Substitutions in a minibinder against a DUF6950 family protein

The target was a DUF6950 family protein from Chitinibacteraceae.

Target sequence: MFNPNFTQDLCDFAVREVGQPYRRPNTVCLSLALRAIDEATGSTLFADHIADLKSAGAMRNFLGREGLGGLIYRMGKAGFEEIPVSHMTVGDIGFTGGPPFGIGAALMVGRQFLTSHPDTGVVLCSADSLIFVRAVRLKKG

Starting binder sequence: MITFTFSLKADKKTIQVLRLLAEMYGDPDKKFSSDEELAEYVLELAKKSKAKAFSIILKKFGLTN

Predicted structure:
């Protein structure tokens, strides 16, 4: 249930942010996804719900204690719901897994995914380059 | 006339953005035989559209008016 303006706003965000350096807190992969949604919806998800996880150390420690399941639970408090990876559409966030605690996040925009890495900065990736283990969607009222 | 200069050194990230715009504002199933063909397609879309994304890409990637 997103409207056409939501999709266009996410596209505008992605076009603007691609090429930015990987820099905490704003262009770390999950932060980037939440900032995009905040701009497209007028919400404050980034500021309200994950600000204490903006450093790499804080996120690594949280994931070590709580796992990806704990992160998804916290995102549930922000209004996200878990969805099947095969059901992802524009505006959904997919999580990539990897040892040890190598969790990445990518926001679906069009048929591509907005994400970031220390080595590349902010990029768009095709689905073929990512393996999602879990996904979440922001519920709309 | 908008001039889009495309070189072998074109940033991979620029190509990724062009693919996004072609999907969003053009035919999402269209395939391109080259990055130059993709860029030409997106420039034609930009001539027809007032979407903010095209203004962003022109400014961000140094495209001329």
């Amino acid at each position: 249930m997103f409207n056409p303006n939501f999709t266009q706003d996410l596209c505008d965000f992605a076009v603007r942010e691609v090429g930015q350096p990987y820099r905490r807190p704003n262009t770390v992969c999950l932060s980037l996804a939440l900032r995009a949604i905040d701009e497209a919806t007028g919400s404050t998800l980034f500021a309200d719900h994950i600000a204490d996880l903006k450093s790499a150390g804080a996120m690594r420690n949280f994931l070590g204690r709580e796992g990806l399941g704990g992160l998804i639970y916290r995102m549930g408090k922000a209004g996200f719901e878990e969805i099947p990876v095969s059901h992802m559409t524009v505006g959904d966030i997919g999580f990539t897994g990897g040892p040890p605690f190598g969790i990445g996040a990518a926001l679906m925009v069009g048929r591509q995914f907005l994400t970031s890495h220390p080595d590349t900065g902010v990029v768009l990736c095709s689905a073929d380059s990512l393996i999602f283990v879990r996904a979440v969607r922001l519920k709309k009222g | 006339m908008i001039t889009f200069t495309f070189s072998l050194k074109a940033d991979k990230k620029t190509i990724q953005v062009l693919r996004l715009l072609a999907e969003m504002y053009g035919d999402p199933d269209k395939k391109f035989s080259s990055d130059e063909e993709l860029a030409e397609y997106v420039l034609e879309l930009a001539k027809k559209s007032k979407a903010k994304a095209f203004s962003i890409i022109l400014k961000k990637f140094g495209l001329t008016n």

All structures and binding effects described here are computed predictions, not experimental measurements.

I'd call R19H+E23K a heavy loser in predicted binding against the starting binder, which remained the template, the best design so far. Binder Arg19 had only grazed target Gln112, while binder Glu23 had hydrogen-bonded to the backbone of target Arg111. The mutant could not be placed reliably. A lysine beside that arginine may have been repelled.

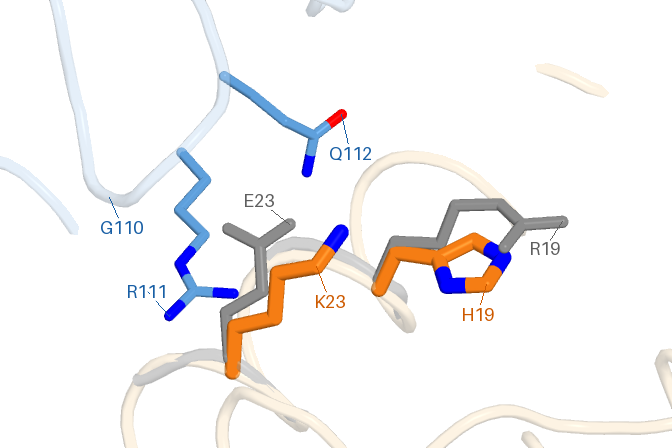
R19H+E23K near target Gly110, Arg111 and Gln112, with old side chains gray, new ones orange and target residues blue. Only one of the repeated predictions is pictured each time, with dashes for its possible hydrogen bonds; the description keeps to bonds found in a majority of the models.

According to the prediction, K13E+K60E bound far worse than the template. Binder Lys13 had hydrogen-bonded to the backbone of target Thr120, and binder Lys60 to that of target Arg16 and Val18. No dependable pose emerged. Lysine can donate hydrogen bonds to backbone carbonyls and glutamate cannot, a plausible cause.

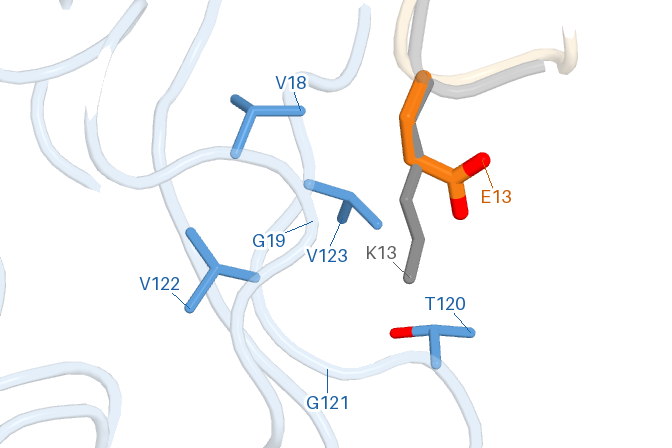
K13E near target Val18, Gly19 and Thr120 through Val123.

Q16T+E23Y, set against the template, was a weaker predicted binder. Binder Thr16 kept the glutamine's contacts with target Gln112 and Leu124. Binder Tyr23 lay against target Gly110 and Arg111 but lost the hydrogen bond to the latter, which packing may not have repaid.

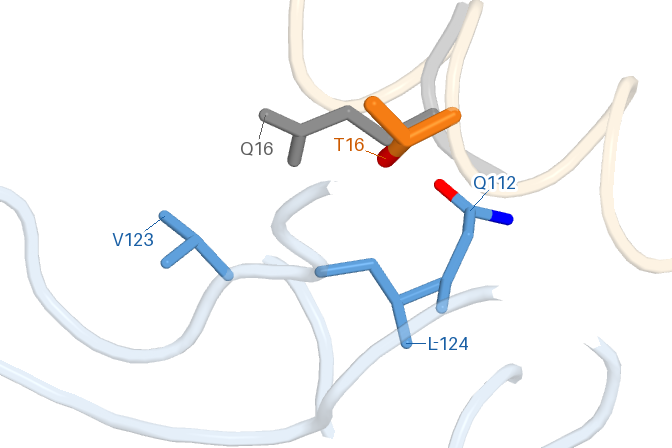
Q16T near target Gln112, Val123 and Leu124.

I'd call L20Y+Y25F neutral for predicted binding, so the template stayed. Binder Leu20 had nestled against target Cys11, Val109 and Leu124. Tyrosine also reached target Ala14, Val15 and Gln112 and hydrogen-bonded to the Val109 backbone, while binder Phe25 met target Cys11. Lost packing at binder Lys13, Gln16 and Met24 perhaps cancelled these gains.

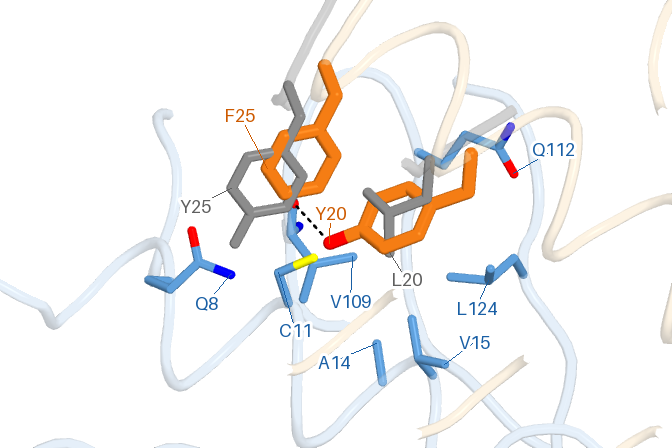
L20Y+Y25F near target Gln8, Cys11, Ala14, Val15, Val109, Gln112 and Leu124.

The prediction had L21Q+M24L binding much worse than the template. Binder Met24 had rested on target Thr7 and Cys11, and binder Leu21 had brushed target Cys11 and Val15. With no trustworthy pose, the cause was unclear, though a polar glutamine could have disturbed the binder's own hydrophobic packing.

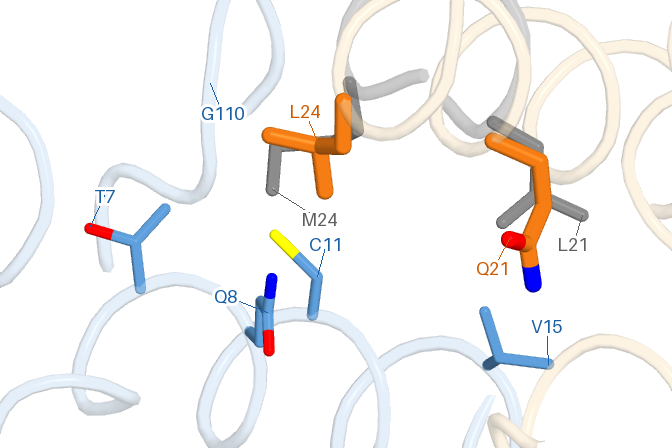
L21Q+M24L near target Thr7, Gln8, Cys11, Val15 and Gly110.

Compared with the template, M24Y+P28Y was a weaker binder in the model. Binder Tyr24 added hydrogen bonds to the backbone of target Thr7 and Val109, and binder Tyr28, in a loop, added one to target Arg111. However, binder Lys52 and Ile56 lost touch with target Asp12, suggesting that the bulky rings shifted the binder.

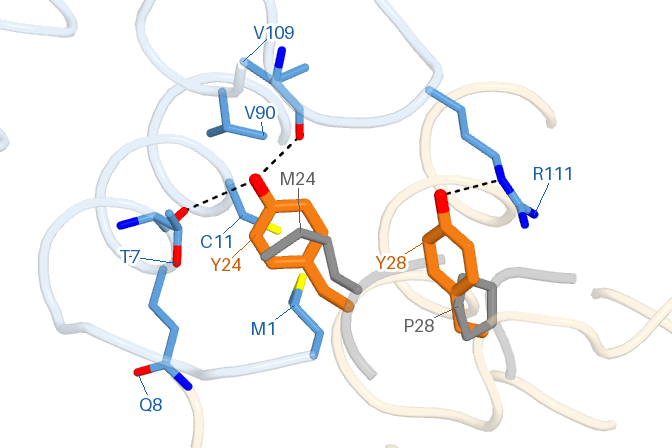
M24Y+P28Y near target Thr7, Gln8, Cys11, Val109 and Arg111.

I'd count K13I+E23S a loser for predicted binding. Binder Ile13 touched target Val18 and Gly19 but gave up the lysine's hydrogen bond to target Thr120. Binder Ser23 and Pro28 both lost hydrogen bonds to target Arg111. Either site could have been responsible.

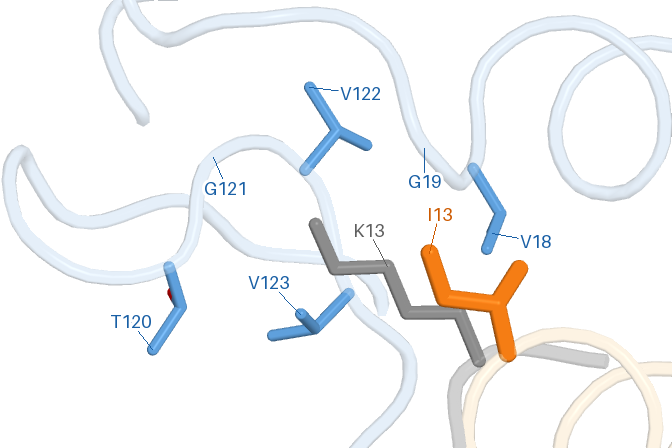
K13I near target Val18, Gly19 and Thr120 through Val123.

According to the prediction, M1G+T14L bound better than the template, and it became the new one. Neither binder position made lasting contact with the target before or after, and binder Lys13 merely traded target Val123 for Gly19. The contacts did not explain the gain. Leucine favors helices more than threonine does, so it may have steadied the binder's second helix.

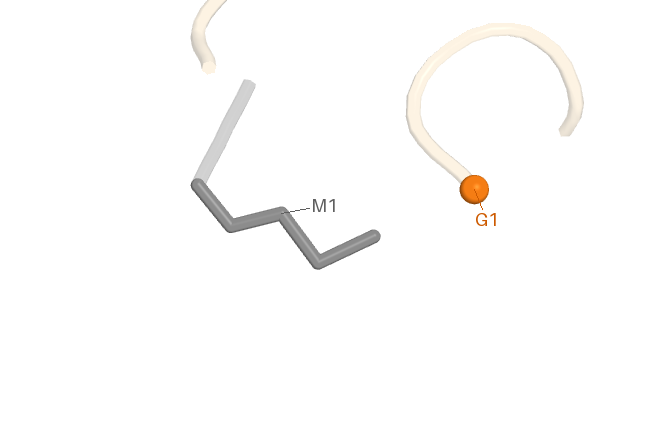
M1G, with the old binder overlaid on the new pose and no target residue close enough to draw.

E23R+A53S, set against this template, was an equivalent predicted binder and was not kept. Binder Arg23 leaned on target Gln112 in place of the glutamate's hydrogen bond to target Arg111. Binder Ser53, in the fourth helix, kept the backbone hydrogen bond to target Asp12 and added another through its hydroxyl, possibly compensating.

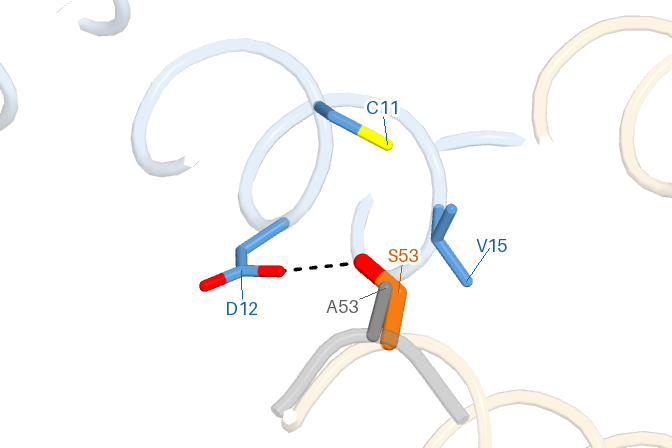
A53S near target Cys11, Asp12 and Val15.

I'd call D29N+K52D a heavy loser for predicted binding. In the binder's loop, the salt bridge from Asp29 to target Arg111 became an ordinary hydrogen bond. Binder Lys52 had grazed target Asp12, whereas Asp52 made no lasting contact. Losing an attraction while bringing like charges near each other probably hurt.

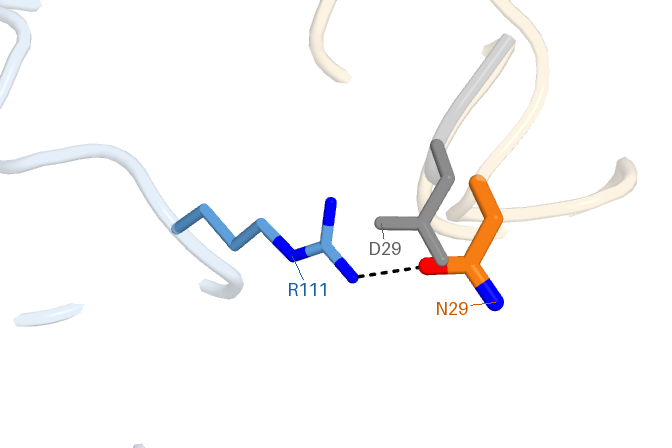
D29N near target Arg111.

The model had K13E+K60D binding far worse than the template. Binder Glu13 still touched target Val18 and Gly19 but lost the hydrogen bond to target Thr120. Binder Asp60 let go of the target altogether, giving up the lysine's bonds to the Arg16 and Val18 backbone. Again, acids seemed poorly suited to these exposed carbonyls.

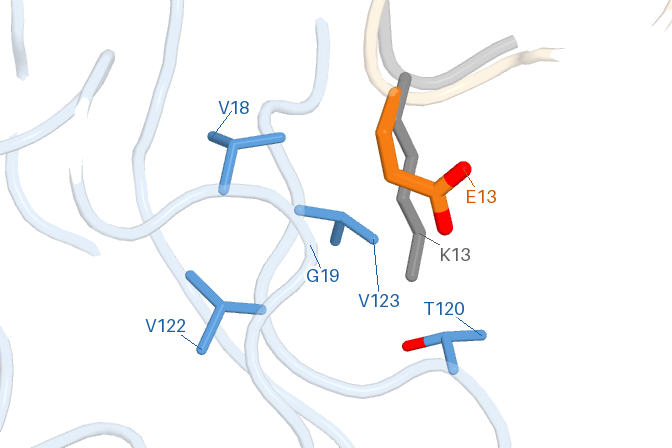
K13E near target Val18, Gly19, Thr120, Val122 and Val123.

Next to the template, V17K+K52D was a weaker predicted binder. Binder Lys17 kept the valine's packing on target Val15 and Val18 and added hydrogen bonds to their backbone. Yet binder Asp52 made no lasting contact, and binder Ala53 and Ile56 lost their hold on target Asp12. Both K52D mutants thus fared poorly, consistent with repulsion there, although neither isolated it.

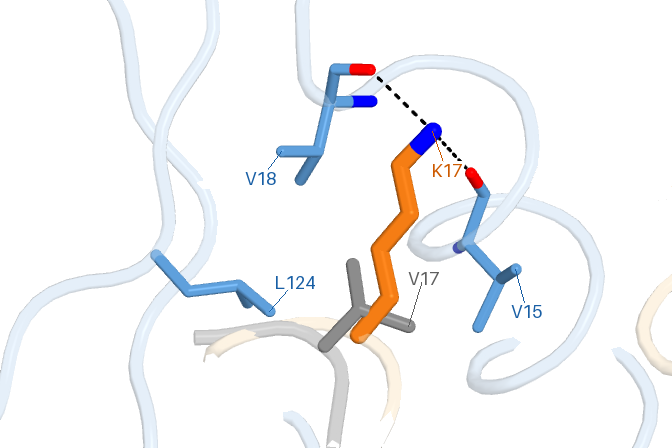
V17K near target Val15, Val18 and Leu124.

I'd call K13H+I57M a winner for predicted binding, and it became the template. Binder His13 lay against target Val18 and Gly19 without the lysine's hydrogen bond to target Thr120, so that bond was evidently dispensable. Binder Met57, like the isoleucine, only skimmed target Val15. Binder Gln16 gained packing on target Val123, and binder Glu23 a hydrogen bond to target Gln112. The second helix may have settled more snugly, but neither substitution could be credited alone.

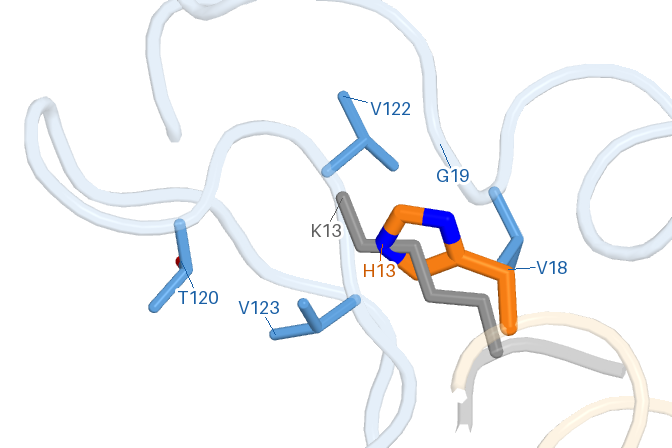
K13H near target Val18, Gly19, Thr120, Val122 and Val123.

According to the prediction, L20Y+E23D bound about as well as the template, which stayed. Binder Tyr20 again spread across the hydrophobic patch and hydrogen-bonded to the backbone of target Val109, while binder Gln16 and Met24 again lost packing. The shorter binder Asp23 kept the bond to target Gln112 but no longer reached Arg111. Gains and losses appeared to balance.

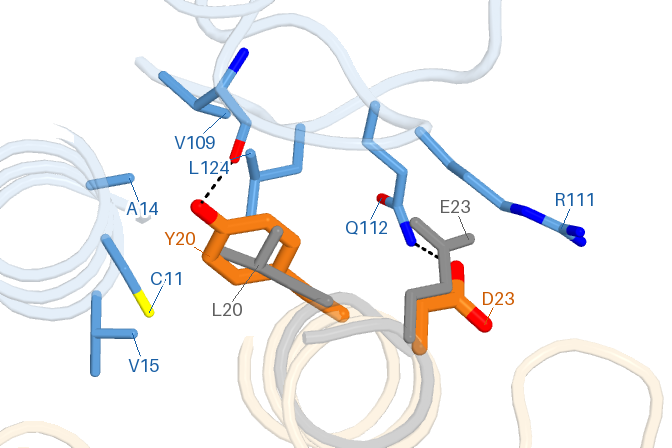
L20Y+E23D near target Cys11, Ala14, Val15, Val109, Arg111, Gln112 and Leu124.

E23S+K52R, set against the template, was an equivalent binder in the model and was not adopted. Binder Ser23 preserved the hydrogen bonds to target Arg111 and Gln112, though not the packing on Gln112. Binder Arg52, replacing a lysine that hardly made contact, formed salt bridges with target Asp9 and Asp12. Such exposed charge pairs often add little, because water competes for them.

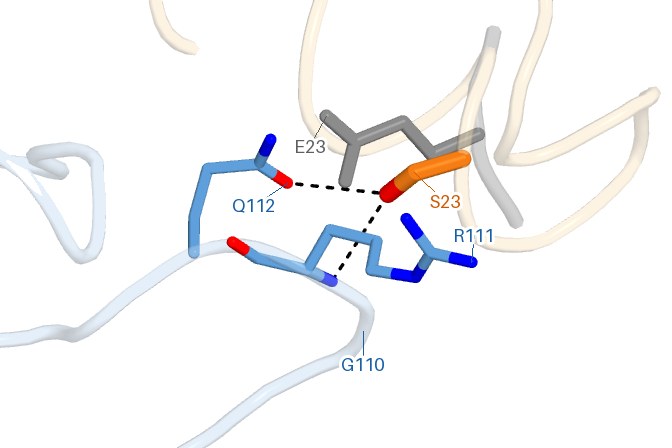
E23S near target Gly110, Arg111 and Gln112.

I'd call Y25V+I56N a heavy loser for predicted binding. Binder Val25 lost the tyrosine's faint contact with target Gln8 and Cys11. Binder Ile56 had packed against target Asp12, Val15 and Arg16, whereas asparagine only brushed the last two. Losing this hydrophobic support was a likely cause, though the smaller residue at binder position 25 may also have loosened the fold.

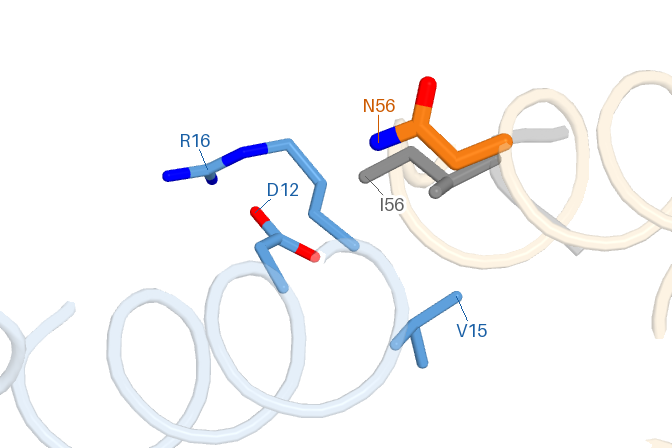
I56N near target Asp12, Val15 and Arg16.

The best design overall carried M1G+K13H+T14L+I57M. It had a confidently modelled interface and was predicted to bind far better than the starting binder.

Final binder sequence: GITFTFSLKADKHLIQVLRLLAEMYGDPDKKFSSDEELAEYVLELAKKSKAKAFSIMLKKFGLTN

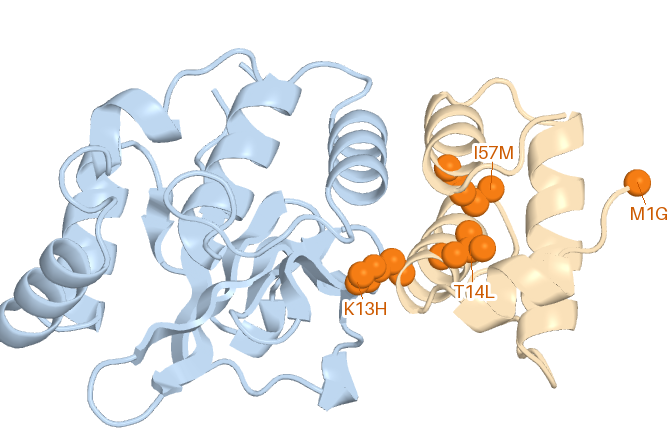
The whole final complex, with the target pale blue, the binder pale orange and side chains that differ from the start as orange spheres.

The predictions favor a binder that covers the target's hydrophobic patch with nonpolar side chains: Val17 on target Val15 and Val18, Leu20 on target Cys11, Val109 and Leu124, Met24 on target Thr7 and Cys11, and Ile56 along target Asp12, Val15 and Arg16. Tyrosine was accommodated at binder position 20 without a net gain. Binder His13 against target Val18 and Gly19, and the peripheral Leu14, belonged to the favored pairs of substitutions.

Around that patch, the predictions favor matched polar groups: binder Gln16 hydrogen-bonding to the backbone of target Leu124, binder Glu23 to target Arg111 and Gln112, an acid at binder position 29 for target Arg111, and a donor such as binder Lys60 for the backbone of target Arg16 and Val18. The backbones of binder Pro28 and Ala53 hold target Arg111 and Asp12, respectively. Binder position 23 tolerated several residues in neutral mutants.

Since every substitution was tested in a pair, the cautions are inferences. The predictions argue against acids at binder positions 13, 52 and 60, polar replacements for binder Leu21 or Ile56, and tyrosines at both 24 and 28. They favor preserving the fit of the whole interface over adding hydrogen bonds at one spot.